The target is a DUF4351 domain-containing protein from Polyangiaceae, or possibly one domain of it.

Target sequence: MAWYDICVDAQEWYQQQLEEAEQRGRFKAMARLYGIRLGRPLTEAESANLAQRLDRLGEERVGEVMLTSSPDALARWLSDPAAQ

Starting nanobody binder, numbered sequentially along the chain: QVQLVESGGGSVQAGGSLRLSCAASGSLSSLNLLGWYRQAPGKQRELVAAIVMRSTIVYADFVKGRFTISRDNAKNTVYLQMNSLKPEDTAVYYCKAIEVDESDPVRFYDYWGQGTQVTVSS

Co-folded model of the target and the binder:
Amino acid sequence: MAWYDICVDAQEWYQQQLEEAEQRGRFKAMARLYGIRLGRPLTEAESANLAQRLDRLGEERVGEVMLTSSPDALARWLSDPAAQ
Amino acid sequence: QVQLVESGGGSVQAGGSLRLSCAASGSLSSLNLLGWYRQAPGKQRELVAAIVMRSTIVYADFVKGRFTISRDNAKNTVYLQMNSLKPEDTAVYYCKAIEVDESDPVRFYDYWGQGTQVTVSS
Repeated sequence: MAWYDICVDAQEWYQQQLEEAEQRGRFKAMARLYGIRLGRPLTEAESANLAQRLDRLGEERVGEVMLTSSPDALARWLSDPAAQ
Repeated sequence: QVQLVESGGGSVQAGGSLRLSCAASGSLSSLNLLGWYRQAPGKQRELVAAIVMRSTIVYADFVKGRFTISRDNAKNTVYLQMNSLKPEDTAVYYCKAIEVDESDPVRFYDYWGQGTQVTVSS
């Protein structure tokens, strides 16, 4: 493997690590805001649902629900796999 | 601790514009939520616009493209540009921020400004 190819592969790997870390940080921040609204940390199941909801609906819709729902409605929304 | 001070409120005729400012005593870049809420007399305080996770912008449905939230980290200030104002926009507008404690999974600090009055006459 040529030196140039090794350097390019390392740069691509490094950029992928940065993107994954950023995505993890954004998820943690959103989960923390949900926990603040609920008055407790999310359960493991709720965290998994939140990640799937973020993939399906995007950060804007998930943030809107977090900011505008009552705590009880938020918990139900987070537990419902079909929630919009 | 962060202190938030709103300014820019006032009276305007329907269709007019106002720009609200919220100056923070600390850095805005560390805040998990930064935004605007409003409260009309006899009503509950409601979301207007927020920046979540430092970059994701959320608007309440009633905004319908009329308001724009932005920030200037160098000035530690968040703005709300309000265009096409309607009488139903009359309210006290509050700046809000949430700072989380990285060392404690449940500890957070909730900051509110004192509010600035916006009055829109028909």

All structures and outcomes here are computed predictions, and none has been measured in a lab.

Q: Is Asp104Glu/Arg107Tyr a neutral change for predicted binding?

A: No, it is predicted to be detrimental, and the starting design remains the incumbent. Both original residues lie in the binder's CDR3 loop and hydrogen-bond to target Arg32 through the backbone. The variant has no reliable pose. Side chains can influence backbone bonds by shaping a loop, but neither substitution can be singled out.

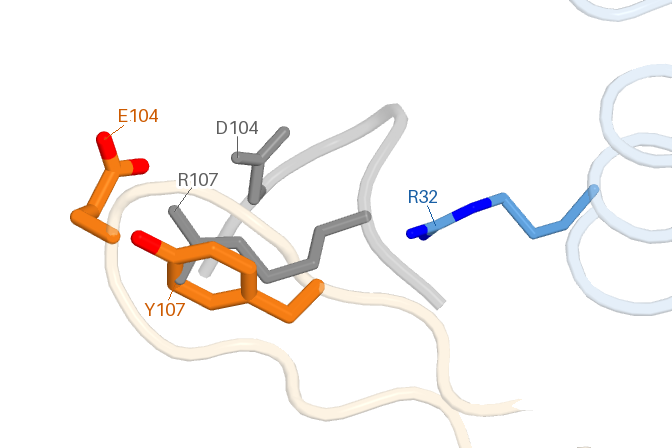
Asp104Glu/Arg107Tyr overlaid on the earlier pose by target Arg32, with old side chains gray, new ones orange and target residues blue. In every panel, a dashed line is a polar contact in that particular model; the text goes by what most predictions agree on, which may be fewer bonds.

Q: Would you keep Leu33Asn/Asp101Leu or drop it?

A: Drop it; predicted binding suffers. In CDR1, binder Leu33 rests against target Leu67, whereas Asn33 meets the target's own Leu33 and binder Val52 picks up Leu67. In CDR3, Leu101 retains the backbone bond to target Arg32. A polar amide may suit these leucines poorly, though losing the charge of Asp101 could also matter.

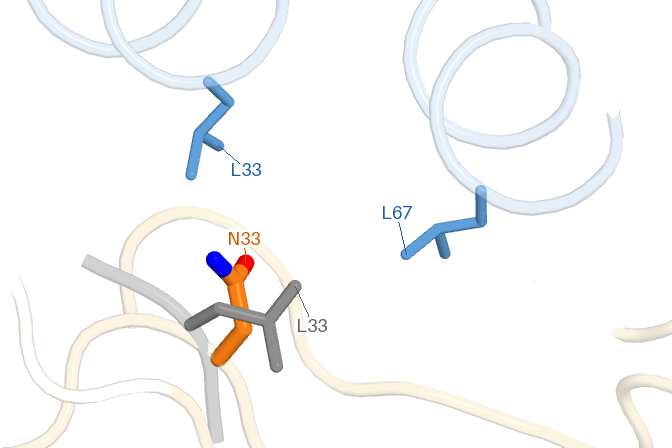
Leu33Asn with target Leu33 and Leu67.

Q: In the model, does Asn32Arg/Val58Pro/Phe108Pro tighten or loosen the complex?

A: It loosens the modelled complex greatly and is discarded. In the incumbent, Asn32 in CDR1 touches target Leu33, Val58 in CDR2 covers target Gly63, Glu64 and Leu67, and Phe108 meets target Ile36. No dependable pose remains. Two prolines could distort the backbone, but three contact sites change at once.

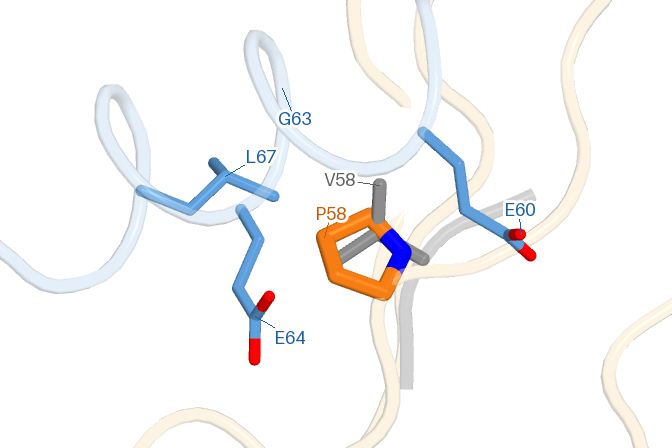
Val58Pro with target Glu60, Gly63, Glu64 and Leu67.

Q: Could Phe108Leu boost affinity for the target?

A: No, predicted affinity falls sharply, so Phe108 stays. Its ring, in CDR3, lies against target Ile36, and with leucine the binder cannot be placed confidently. Being hydrophobic is apparently not enough here: a broad, flat ring may be needed to cover Ile36 or support the loop.

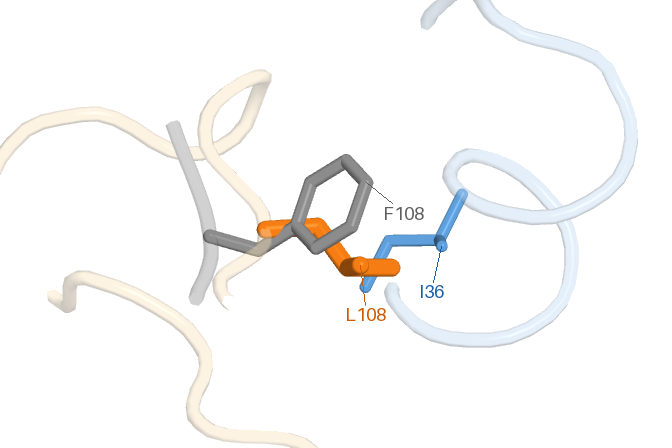
Phe108Leu overlaid on the earlier pose by target Ile36.

Q: Does Met53Tyr leave predicted binding unchanged?

A: No, it is predicted to be beneficial and becomes the incumbent. Met53, in CDR2, contacts target Arg26, Ala29, Met30 and Glu59, while Tyr53 lies along Gly25, Arg26 and Ala29. Binder Val52 now reaches target Met30, and binder Arg54 forms a salt bridge with target Glu22. The gain may come from how the whole loop settles against the helix.

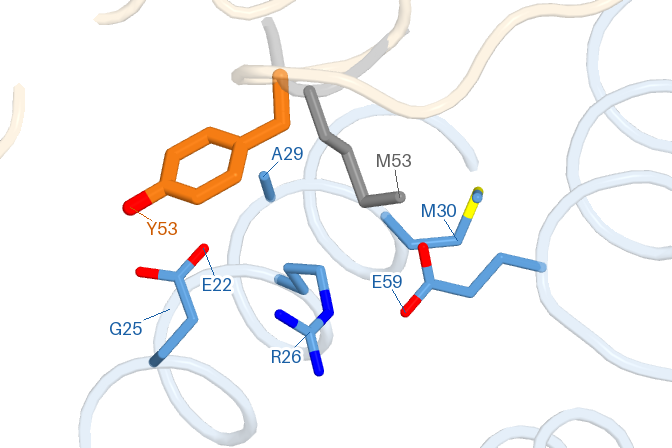
Met53Tyr with target Glu22, Gly25, Arg26, Ala29, Met30 and Glu59.

Q: Is Ile57Thr/Val106Pro a variant to keep or to drop?

A: Drop it; predicted binding suffers badly. Ile57 in CDR2 only grazes target Glu60, and Val106 in CDR3 leans on target Pro41. The variant's pose is too uncertain to read. A proline directly after binder Pro105 might strain the segment that holds target Arg32, but the threonine may contribute too.

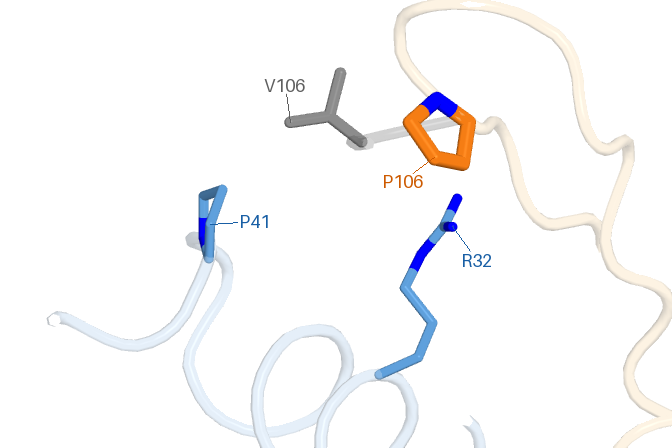
Val106Pro overlaid on the earlier pose by target Arg32 and Pro41.

Q: Does Asn32Trp/Val52Met make the modelled complex tighter or looser?

A: Much looser in the model, so the incumbent stands. Trp32 keeps the contact with target Ala29 but trades Leu33 for Arg32. Where Val52 touches target Met30, Met52 also reaches Leu33, Gly63, Met66 and Leu67. Meanwhile, the binder loses its Arg54 salt bridge and its Val106 contact with target Pro41. The added bulk may shift the binder, so touching more residues need not mean fitting better.

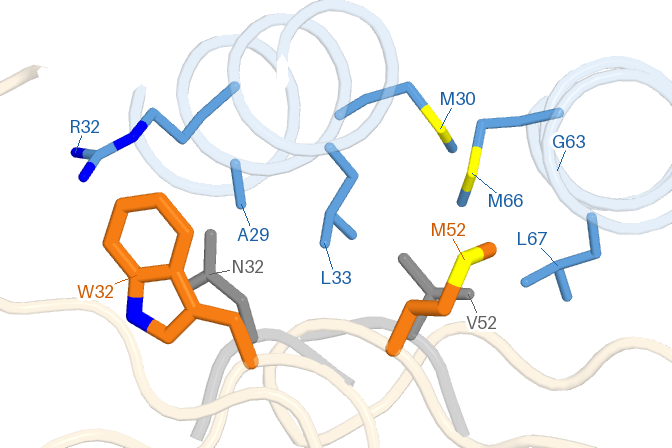
Asn32Trp/Val52Met with target Ala29, Met30, Arg32, Leu33, Gly63, Met66 and Leu67.

Q: Might Arg54Asn raise affinity for the target?

A: No, it is expected to reduce affinity greatly, and Arg54 stays. The long, positive arginine in CDR2 pairs with target Glu22, while the short, neutral asparagine finds no lasting partner. That suggests the salt bridge matters in this incumbent's arrangement of the loop.

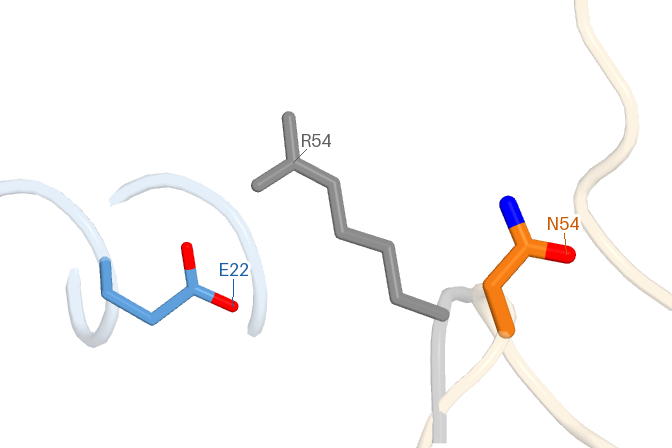
Arg54Asn with target Glu22.

Q: Is Val106Leu neutral as far as predicted binding goes?

A: Yes, it is about neutral in the prediction, and the incumbent keeps Val106. Both side chains rest on target Pro41. This CDR3 position seems to accept a slightly larger hydrophobic group without profiting from it.

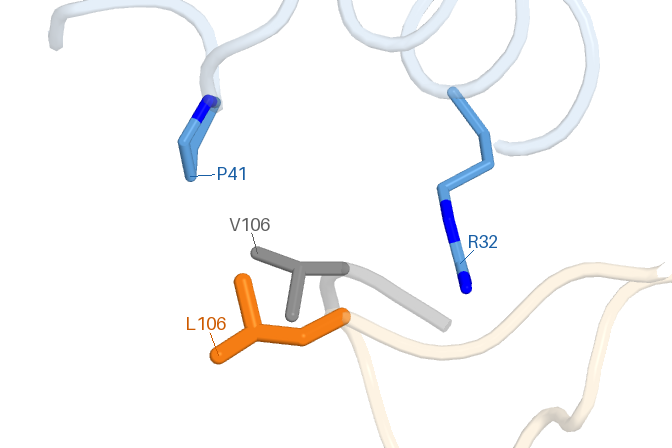
Val106Leu with target Arg32 and Pro41.

Q: Would you keep or drop Val100Leu/Phe108Tyr?

A: Keep it; predicted binding improves, making this the incumbent. Val100 in CDR3 touches target Arg32, and the longer Leu100 also reaches Ala29. Tyr108 preserves an aromatic ring against target Ile36. Binder Asn32 lets go of target Leu33, and binder Val106 of target Pro41. Leucine's reach is a plausible benefit, but the credit belongs to the pair.

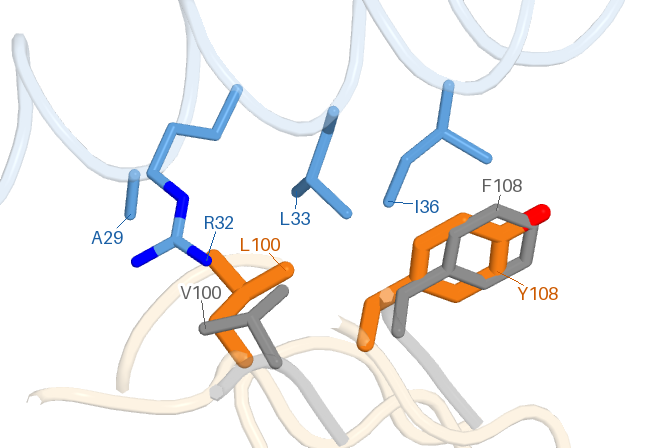
Val100Leu/Phe108Tyr with target Ala29, Arg32, Leu33 and Ile36.

Q: In the model, does Ala50Asp/Tyr53Phe tighten or loosen the complex?

A: It loosens the modelled complex markedly and is set aside. Ala50 in CDR2 just brushes target Leu67, whereas Asp50 presses a charge against it. Phe53 loses tyrosine's Gly25 contact and backbone bond to Arg26, and adds target Met30, Leu33 and Glu59. Binder Leu33 and Leu100 gain hydrophobic contacts, but the Val52 contact with target Met30 and the Arg54 salt bridge disappear. Burying a carboxylate is a likely cost, though it is not tested alone.

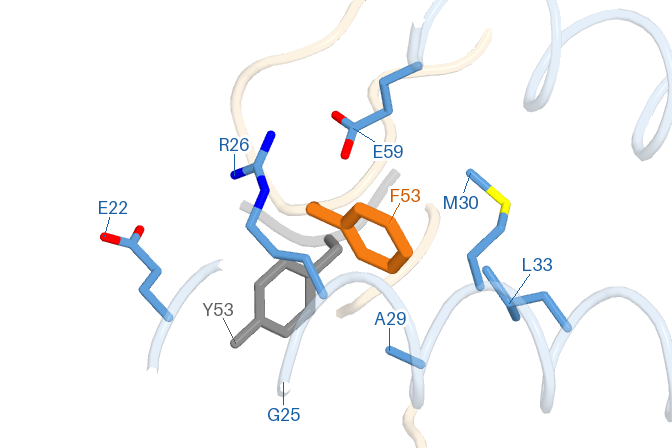
Tyr53Phe with target Glu22, Gly25, Arg26, Ala29, Met30, Leu33 and Glu59.

Q: Could Leu31Ile boost affinity?

A: No, predicted affinity stays about level, and Leu31 remains. Neither side chain at this CDR1 position has a consistent target contact. Neighbouring binder Asn32 gains one with target Ala29, to no clear effect.

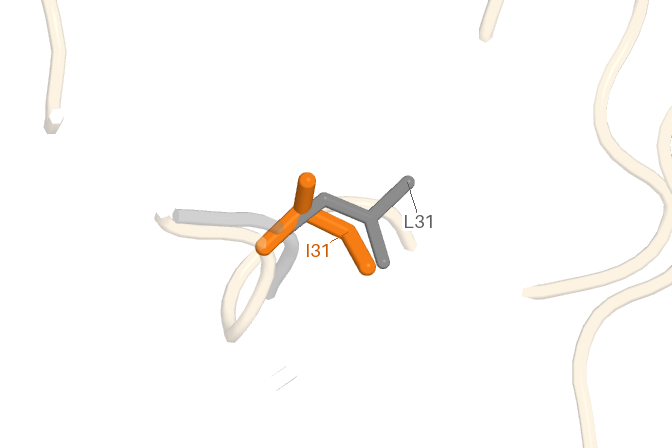
Leu31Ile, with no target residue near enough to draw.

Q: Is Val58Asp a neutral change for predicted binding?

A: No, it is predicted to be very detrimental, so Val58 stays. Valine covers target Gly63, Glu64 and Leu67. Aspartate loses Gly63, keeps the other two and hydrogen-bonds to the backbone of Glu64. That bond probably cannot repay placing a negative charge between a glutamate and a leucine.

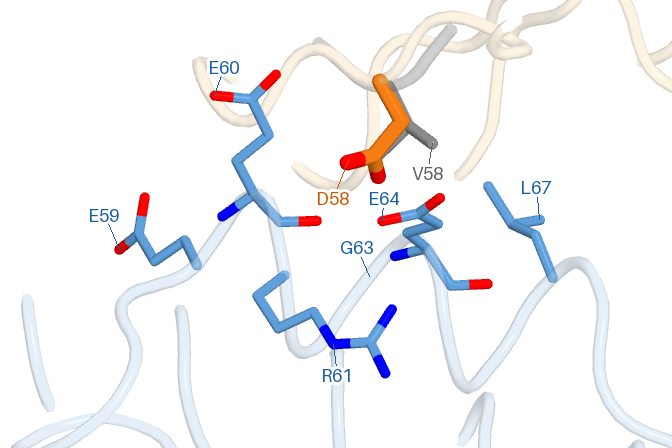
Val58Asp with target Glu59, Glu60, Arg61, Gly63, Glu64 and Leu67.

Q: Should Tyr53Lys/Tyr59Thr/Leu100Met be kept or dropped?

A: Dropped; predicted binding suffers heavily, and no trustworthy pose emerges. In the incumbent, Tyr53 lies on target Gly25, Arg26 and Ala29, Tyr59 in CDR2 skims target Glu64, and Leu100 meets target Ala29 and Arg32. Lysine could be repelled by Arg26, but the three substitutions cannot be separated.

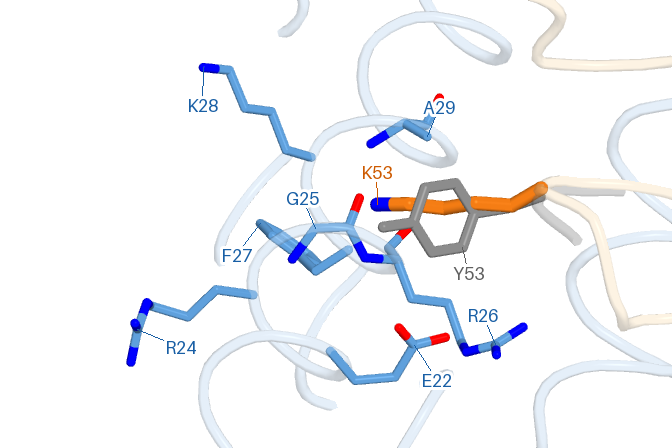
Tyr53Lys overlaid on the earlier pose by target Glu22 and Arg24 through Ala29.

Q: Does Ser55Tyr/Tyr108Leu tighten or loosen the modelled complex?

A: The modelled complex is far looser, and the incumbent stands. Ser55 in CDR2 hydrogen-bonds to target Arg26, and Tyr108 sits on target Ile36, whereas the variant finds no convincing pose. Leucine at 108 is already costly by itself in an earlier design, so it may explain this result, leaving the effect of Tyr55 unknown.

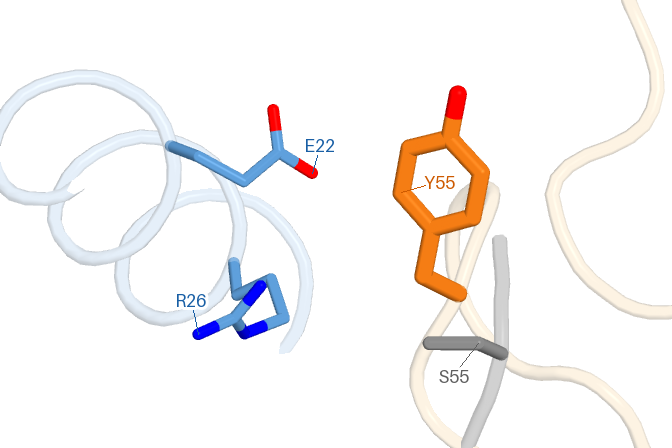
Ser55Tyr with target Glu22 and Arg26.

Q: Might Asp104Asn increase affinity for the target?

A: No, affinity is expected to stay level, and the incumbent is unchanged. Asn104 keeps the backbone hydrogen bond that Asp104 makes with target Arg32. The negative charge appears dispensable, as fits a contact made through the main chain.

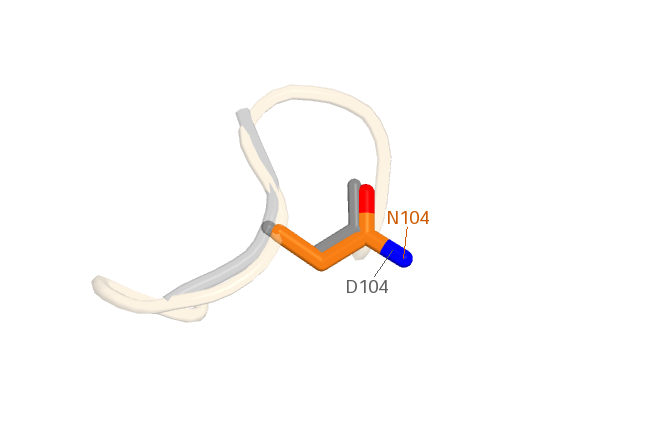
Asp104Asn, with no target residue near enough to draw.

Q: Is Ser55Thr neutral for predicted binding?

A: Yes, it is predicted to be roughly neutral, so Ser55 stays. Serine hydrogen-bonds to target Arg26, while threonine makes only a glancing contact. That bond seems to contribute little by itself.

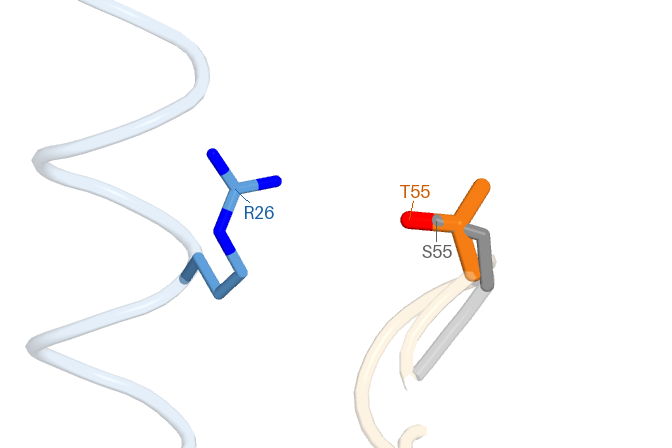
Ser55Thr with target Arg26.

Q: Would you keep Tyr53Asn/Thr56Ile or drop it?

A: Either way; predicted binding hardly shifts, and the incumbent stays. Asn53 gives up the ring's packing but hydrogen-bonds to the backbone of target Arg26. In CDR2, Ile56 still rests on target Glu59 and Glu60, without threonine's bonds to Arg26 and Glu59. Binder Val52 gains target Leu67 and binder Ile98 gains target Ile36, perhaps offsetting those losses.

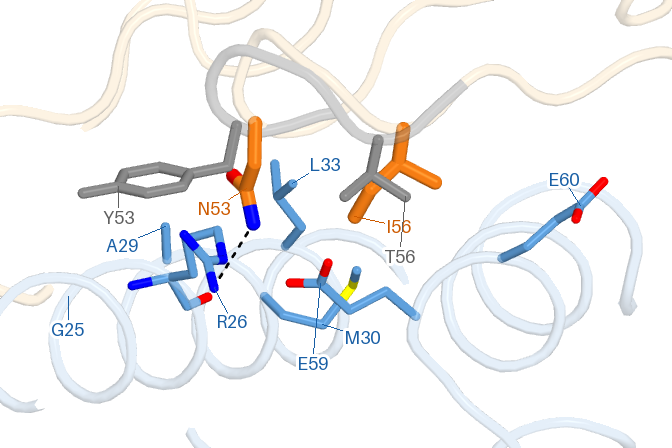
Tyr53Asn/Thr56Ile with target Gly25, Arg26, Ala29, Met30, Leu33, Glu59 and Glu60.

Q: In the model, does Tyr53Leu/Asp104Asn/Pro105Ala tighten or loosen the complex?

A: It tightens the modelled complex and becomes the incumbent. Leu53 keeps the backbone bond to target Arg26 and packs against Arg26, Ala29 and Met30, giving up Gly25. Asn104 and Ala105 preserve the backbone bonds to target Arg32. Binder Val52 leaves target Met30 and the Arg54 salt bridge is lost, so that bridge is not always needed. Asp104Asn alone is neutral, which points toward Leu53, Ala105 or the combination.

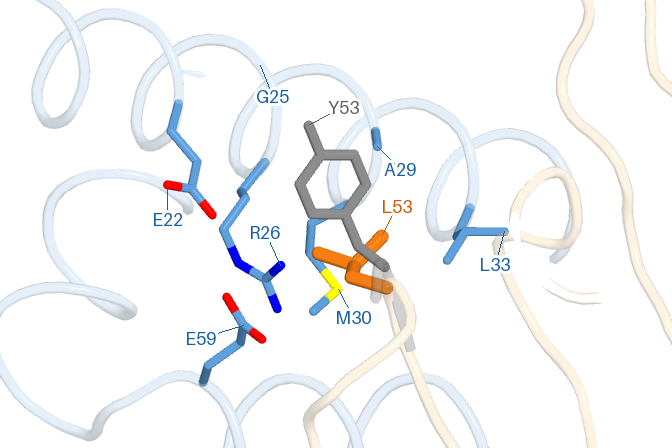
Tyr53Leu with target Glu22, Gly25, Arg26, Ala29, Met30, Leu33 and Glu59.

The best design overall carries Met53Leu/Val100Leu/Asp104Asn/Pro105Ala/Phe108Tyr. It has a confidently modelled interface and is predicted to bind far better than the start.

Final sequence: QVQLVESGGGSVQAGGSLRLSCAASGSLSSLNLLGWYRQAPGKQRELVAAIVLRSTIVYADFVKGRFTISRDNAKNTVYLQMNSLKPEDTAVYYCKAIELDESNAVRYYDYWGQGTQVTVSS

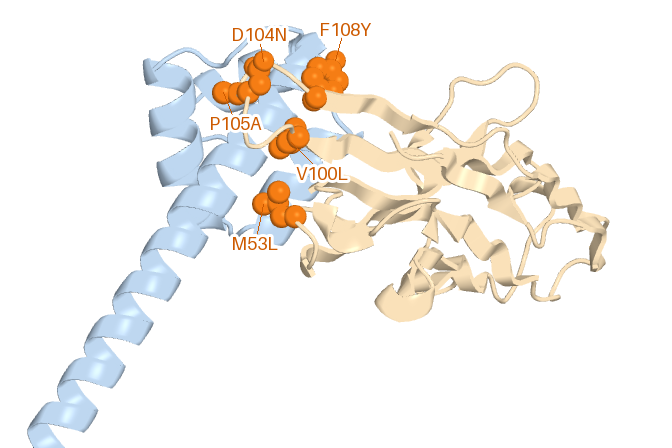
The final complex, with the target pale blue, the binder pale orange and side chains that differ from the start as orange spheres.

Q: What does this target want from a binder?

A: The predictions favor hydrophobic cover for its helices. Binder Leu53 sits on target Arg26, Ala29 and Met30, and Leu100 on target Ala29 and Arg32. Binder Ile98 covers target Leu33 and Ile36, and position 108 does best with an aromatic ring against Ile36. Binder Leu33, framework Leu47 and the small, nonpolar Val58 gather around target Leu67.

Target Arg32 is held by backbone hydrogen bonds from binder positions 101, 104, 105 and 107, where loop shape probably matters more than charge. Binder Ser55 and Thr56 add bonds to target Arg26 and Glu59, though these appear replaceable. Binder Arg54 seems valuable alongside Tyr53, but in the final design it lies near the like-charged target Arg26.

The predictions argue against aspartate at 58 and leucine at 108. Less certainly, since these come only in combinations, they disfavor aspartate at 50, lysine at 53, extra bulk at 32 and 52, and prolines at 58, 106 and 108.